Shaping a minibinder against a PIN domain protein

The binder in this study covered a mostly helical surface on a PIN domain-containing protein from Euryarchaeota. Aromatic and aliphatic side chains lay there alongside charged ones, most of them basic.

Target sequence: MIFIDASFFIAASIKKDQWHTRVLEILPEVTKQDKMTSIVVLSEAVTMVGSLAGGKMGARLYNYIIDNHEVKFVDKDLSTQAMNFFLKYDGVLSFADSVSLELMKQGKVDTIASFDSDFDKVEGIVRIH

Starting binder, 64 residues: RRRRRRRRVTLRKIAEEDGIATFIVEIEDDDGDDFVLGYAAVPADDPAAIRALYLRALLSVRDD

Every structure and effect on binding below was a model's prediction, presumably a sensible guess but never a measurement. Each round mutated the best design so far, called the parent.

Round 1 made Y39W in the binder's third strand. The starting design had no reliable placement on the target, so the tyrosine had no assignable partners. Predicted affinity was about the same, and the mutation was dropped. The variant could not be placed either, which suggested that a larger ring alone could not anchor it.

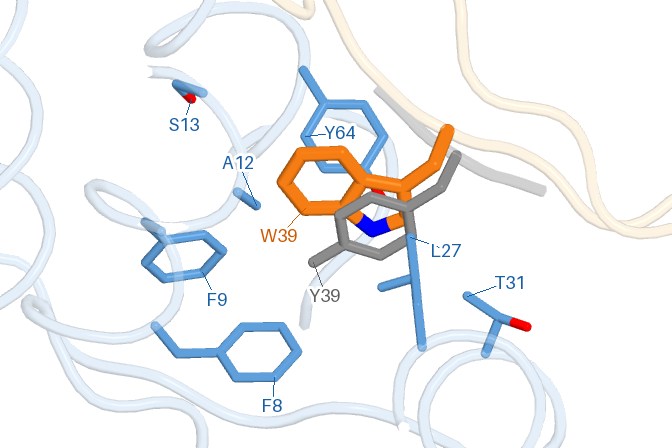
Y39W near target F8, F9, L27 and Y64, with the old side chain gray, the new one orange and target residues blue. Dashes in these pictures mark polar contacts in a single prediction; the description keeps to bonds found in a majority of the models.

Round 2 combined I24N in the second strand, A41G in the third and S60D in the helix, again without known contacts. The set was computed to be unfavorable and was discarded. The binding mode stayed uncertain, leaving no structural explanation.

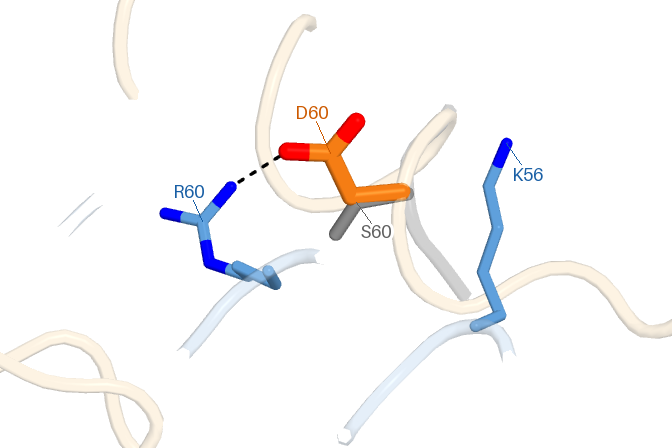
S60D near target K56 and R60, with the old binder laid onto the new pose.

Round 3 reversed a loop charge with R7E, at an arginine whose partners were unknown. Predicted affinity rose, and this variant became the parent. The binder now had a defined position, in which its E7 formed a salt bridge with target R60. Probably an attraction had replaced repulsion between two arginines.

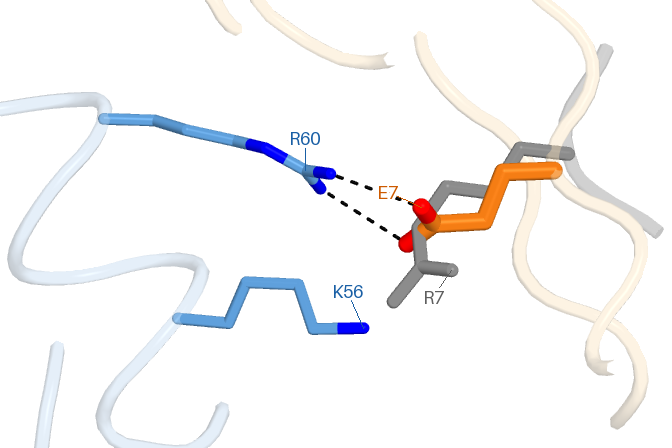
R7E beside target K56 and R60.

Round 4 made three strand mutations, T22M, I24Q and G38M. Binder T22 had rested against target L27 and P28, I24 against target L24, and G38 had grazed target Y64. Together they were predicted to weaken binding, so the parent stayed. The variant could no longer be placed reliably. A polar amide beside leucine, or crowding by either methionine, may have been responsible.

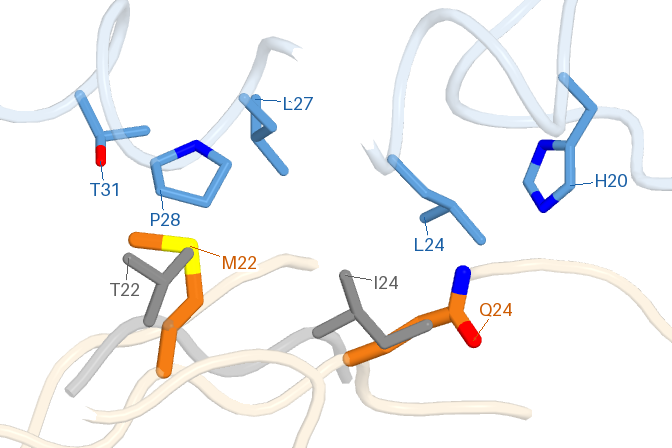
T22M and I24Q near target L24, L27 and P28.

Round 5 tested D34Q in the third strand, where the aspartate had lain against target K15 and formed a salt bridge with it. Predicted affinity hardly moved, and the parent was retained. Glutamine kept the contact and hydrogen-bonded to the lysine, while binder Y39 lost target F8. A neutral partner apparently served this lysine about as well as a charged one.

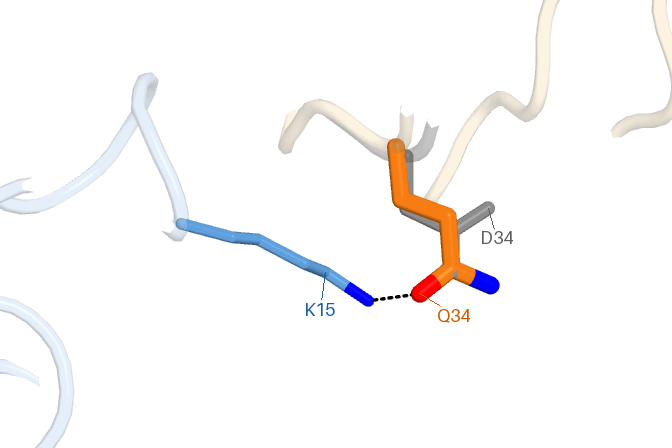
D34Q beside target K15.

Round 6 returned to Y39W. The tyrosine now sat among target F8, L27, T31 and Y64, with a backbone hydrogen bond to Y64. The calculation showed no clear preference, so tyrosine remained. Tryptophan traded target F8 for F9 and A12 and added another hydrogen bond to Y64. This hydrophobic patch seemed to accept either ring.

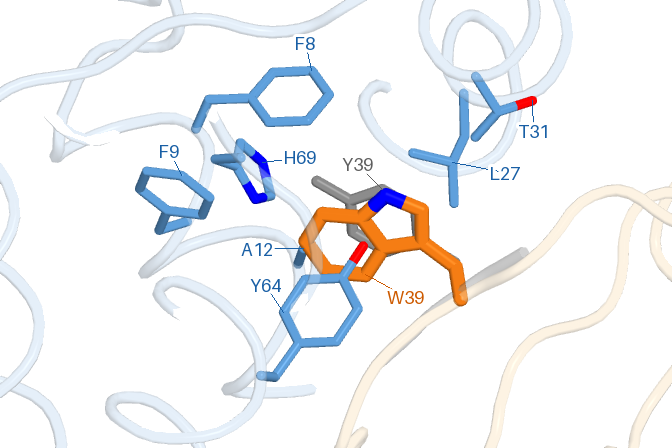
Y39W among target F8, F9, A12, L27 and Y64.

Round 7 brought F35Y and A41G in the third strand and R56K in the helix. Binder F35 had contacted target I14, A53 and M57, A41 had met target T31, and R56 had no lasting partner. The combination was favored by the calculation, and all three were carried forward.

Binder Y35 kept the same neighbors, G41 only brushed target T31, and binder K56 formed a salt bridge with target D67. Elsewhere, target T31 gained a hydrogen bond from binder T22 and lost contact with Y39, and binder D34 lost its salt bridge. The new charge pair was a plausible contributor, although no mutation was tested alone.

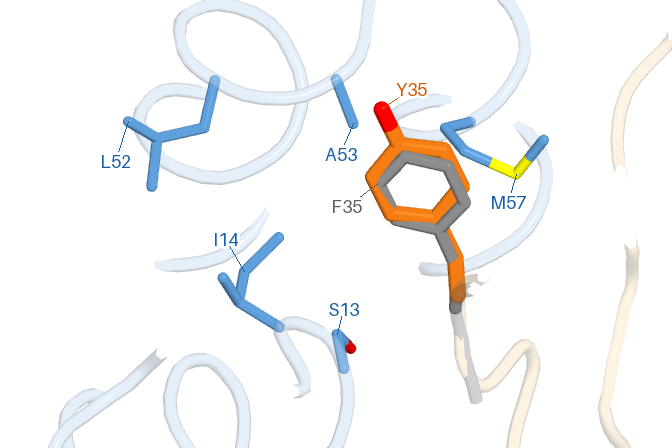
F35Y near target I14, A53 and M57.

Round 8 changed the strands with I24V, I27V and L37Y. The isoleucines had touched target L24 and M57 respectively, and the leucine had lain against target R60 and Y64. Predicted affinity was lower, and the set was rejected. Both valines made only glancing contacts, and the tyrosine kept target R60 but lost Y64. Hydrogen bonds from binder T22 and V61 also disappeared, although D34 regained its salt bridge. Looser hydrophobic packing was a likely cause.

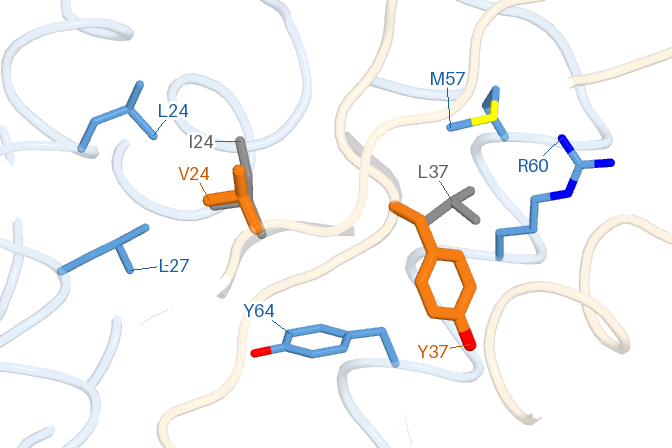
L37Y and I24V near target L24, L27, R60 and Y64.

Round 9 joined E7K in the loop with A40T and G41I in the third strand. Binder E7 had paired with target R60, and both small residues had skimmed target T31. Predicted affinity fell sharply, and the parent stood. No dependable complex emerged. Lysine restored a positive charge near the target arginine, presumably undoing the gain of round 3, and the branched side chains may also have crowded the threonine.

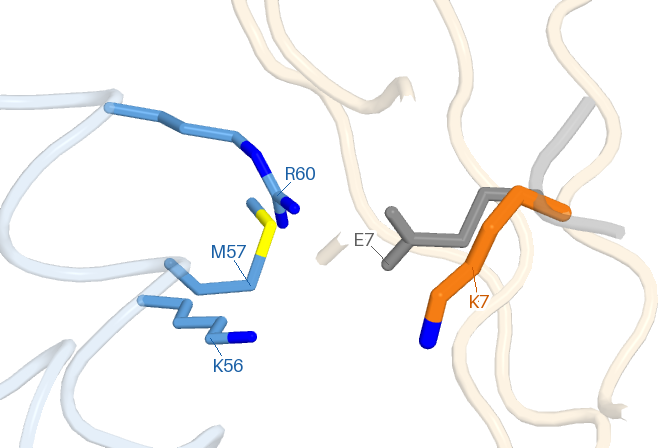
E7K near target K56, M57 and R60.

Round 10 made R4N, Y39R and G41A. Binder R4, in a loop, had no regular partner, and G41 lightly touched target T31. In this parent Y39 contacted target F8, A12, L27, K35 and H69, hydrogen-bonding to the histidine. The variant was strongly disfavored by the calculation and was set aside. Its placement was uncertain, plausibly because a charged arginine is costly to bury among nonpolar residues.

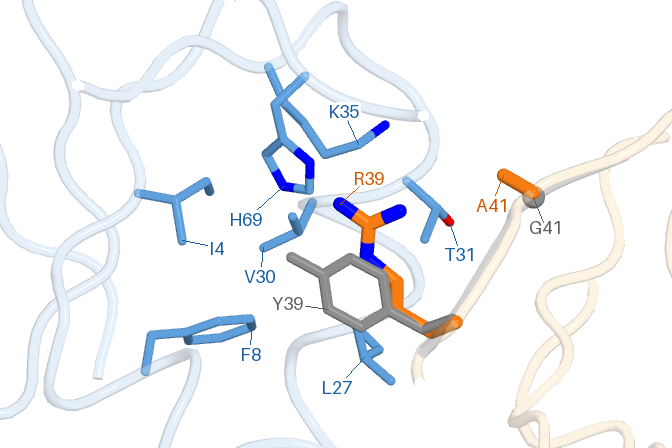
Y39R and G41A laid onto the earlier pose, near target F8, L27, T31, K35 and H69.

Round 11 combined E17T, Y39Q and S60K. Binder E17, in the first strand, had touched target P28 and formed a salt bridge with K32. Y39 occupied the patch just described, and binder S60 grazed target R60 and Y64. These mutations were predicted to weaken binding greatly and were not kept. With no trustworthy complex, the lost charge pair, the lost ring and a new lysine near a target arginine were all possible causes.

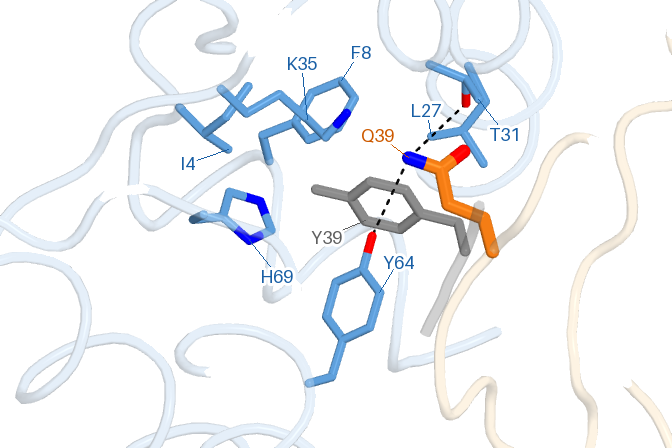
Y39Q near target F8, L27, Y64 and H69.

Round 12 tried T22H, Y39I and S60L. Binder T22 had contacted target L27 and P28 and hydrogen-bonded to T31, while Y39 and S60 had the same partners as before. Predicted affinity was far lower, leaving the parent in place. The binder again lacked a settled position. Hydrophobicity may not have been enough to replace a broad ring at position 39, though the other mutations could also explain the loss.

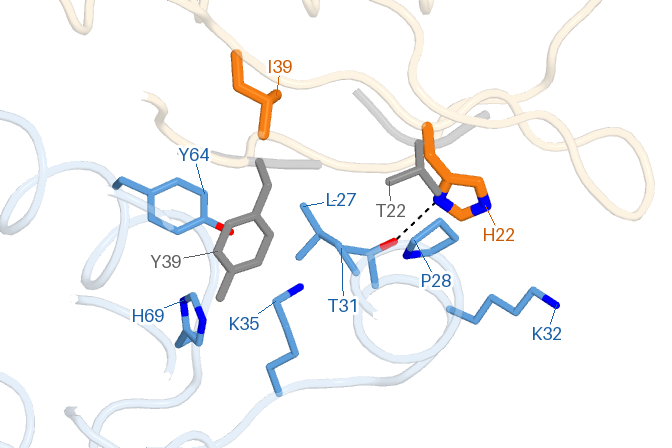
Y39I and T22H near target L27, P28, T31 and Y64.

Round 13 made the conservative mutations I14V, I27L and K56R. Binder I14, in the first strand, had leaned on target L24 and L27, binder I27 on target M57, and binder K56 had paired with target D67. The set was computed to be roughly neutral and was not adopted. Valine made lighter contact, leucine kept the methionine, and arginine found no stable partner, while binder L37 gained target M57. Either that gain offset the losses, or the salt bridge from round 7 mattered less than it had appeared to.

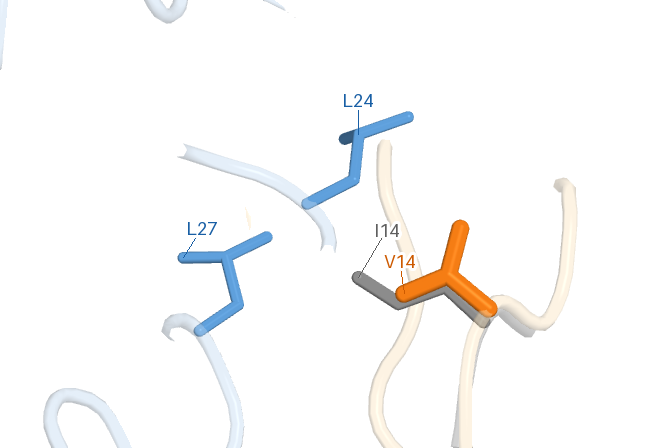
I14V beside target L24 and L27.

Round 14 introduced D31K and D64E in loops and V42I in the third strand. None of the old residues had touched the target consistently. Predicted affinity was higher, and all three entered the parent. The new residues made no persistent contacts either, and binder V36 lost its packing against target S13, so the contacts did not explain the gain.

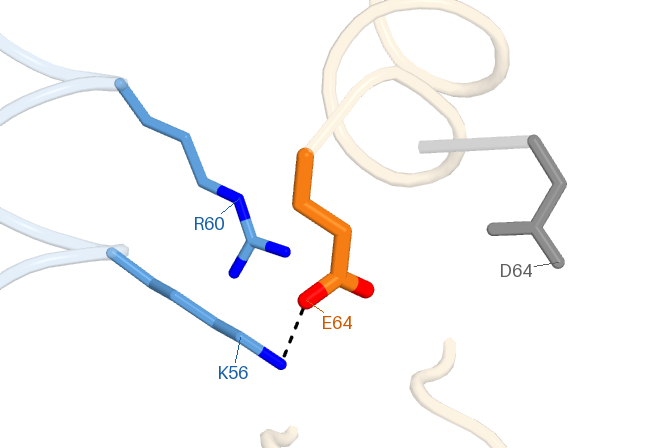
D64E near target K56 and R60, with the old binder laid onto the new pose.

Round 15 made I27V, E28T and Y39R in the strands. Binder I27 had touched target M57, E28 had no fixed partner, and Y39 lay among target F8, L27, T31, K35 and Y64. The result was computed to be highly unfavorable and was discarded. As in round 10, no reliable complex formed, which cast suspicion on the shared Y39R.

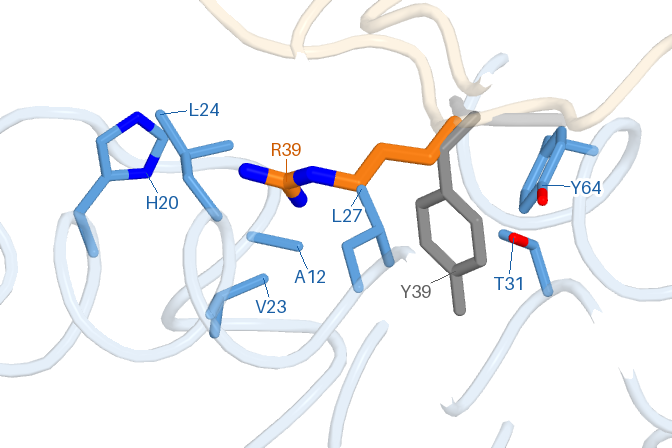
Y39R laid onto the earlier pose, near target A12, L27, T31 and Y64.

Round 16 tested E7D, I24E and I27V, at residues that had engaged target R60, L24 and M57 respectively. Predicted affinity fell, and the parent was kept. Aspartate preserved the salt bridge and valine still reached the methionine, but binder E24 left target L24 for a hydrogen bond to H20. That lost nonpolar contact was the likeliest cause, consistent with the other replacements of I24, though none was isolated.

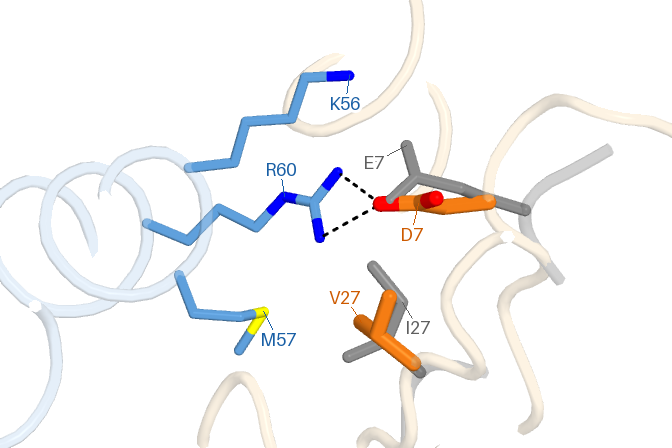
E7D and I27V near target K56, M57 and R60.

Round 17 combined G38A and Y39W in the third strand with A57E in the helix. Binder G38 had scarcely reached target Y64, Y39 had filled its usual patch with a backbone hydrogen bond to Y64, and A57 had no consistent contact. The set was predicted to strengthen binding greatly and became the parent.

Alanine now pressed against target Y64. Tryptophan contacted target F9, A12, L27 and Y64, keeping the backbone hydrogen bond and adding another to the same tyrosine. Binder E57 had no lasting partner, L37 gained target M57, and V61 lost its packing against target R60. Because Y39W alone had twice been neutral, the gain probably depended on its companions or on mutations acquired since. Adjacent alanine and tryptophan may have fitted the target tyrosine jointly.

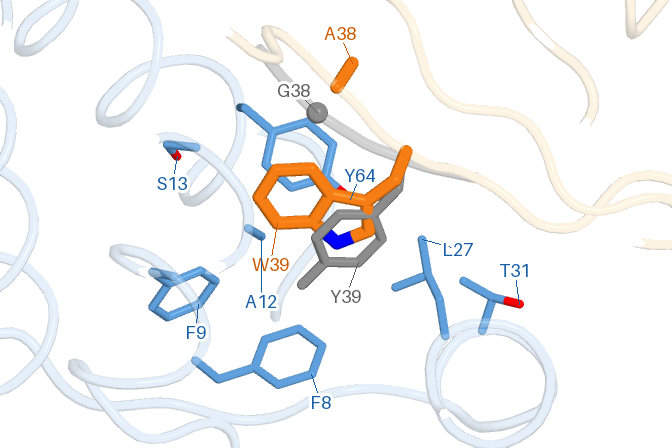
Y39W and G38A among target F9, A12, L27 and Y64.

Round 18 replaced three acids with E7L and D18Y in loops and E26Q in the second strand. They had formed salt bridges with target R60, K32 and K15 respectively. Predicted affinity fell steeply, and the variant was rejected. Leucine settled against target M57, while tyrosine and glutamine found no steady partners. A salt bridge that binder E64 had by then formed with target R60 also vanished. Gains elsewhere, including a bridge from binder D34 to target K15, apparently could not replace so much charge pairing.

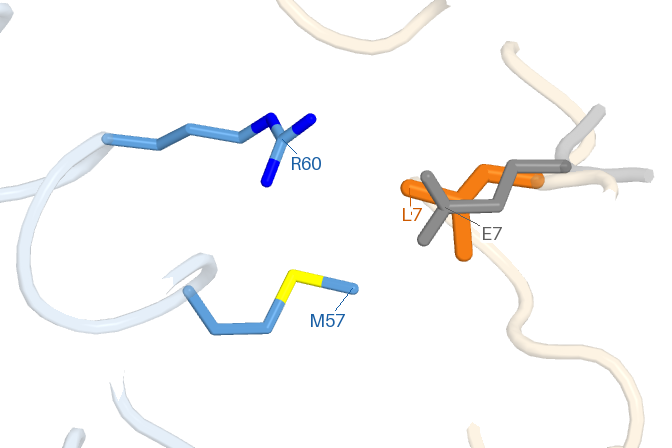
E7L near target M57 and R60.

The best design was therefore that of round 17, carrying R7E, D31K, F35Y, G38A, Y39W, A41G, V42I, R56K, A57E and D64E. Its predicted affinity was far higher than at the start, and its interface was modelled with confidence.

Final sequence: RRRRRRERVTLRKIAEEDGIATFIVEIEDDKGDDYVLAWAGIPADDPAAIRALYLKELLSVRDE

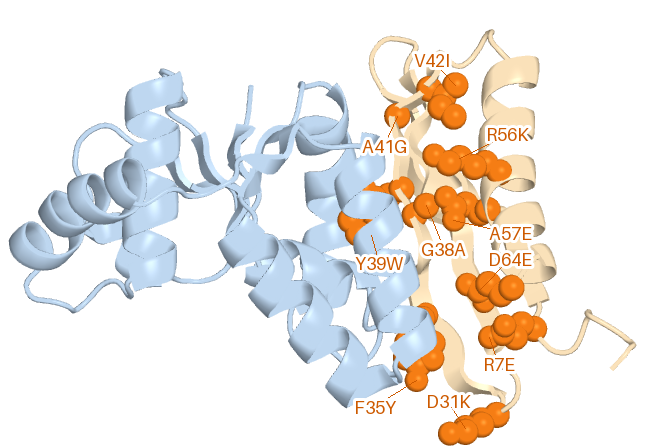
The final complex, with the target pale blue, the binder pale orange and side chains that differ from the start as orange spheres.

Overall, the predictions favored a binder whose third strand carried the center of the interface. That meant an aromatic ring at position 39 against target F9, A12, L27 and Y64, best as tryptophan with alanine at 38. It also meant an aromatic at 35 against target I14, A53 and M57, leucine at 37 against target M57 and R60, and a backbone hydrogen bond from V36 to target S13. Binder I14, T22, I24 and I27 extended the packing over target L24, L27, P28 and M57.

Around this center, the predictions favored acids facing the target's basic residues. The clearest case was binder position 7 opposite target R60, joined by E17 and D18 at target K32 and E26 at target K15. The salt bridges from binder positions 34 and 56 appeared more dispensable. Judging mostly from combined mutations, the calculation disfavored a positive charge at 7, a nonaromatic residue at 39, a polar or shorter side chain at 24, and the removal of several interface acids at once.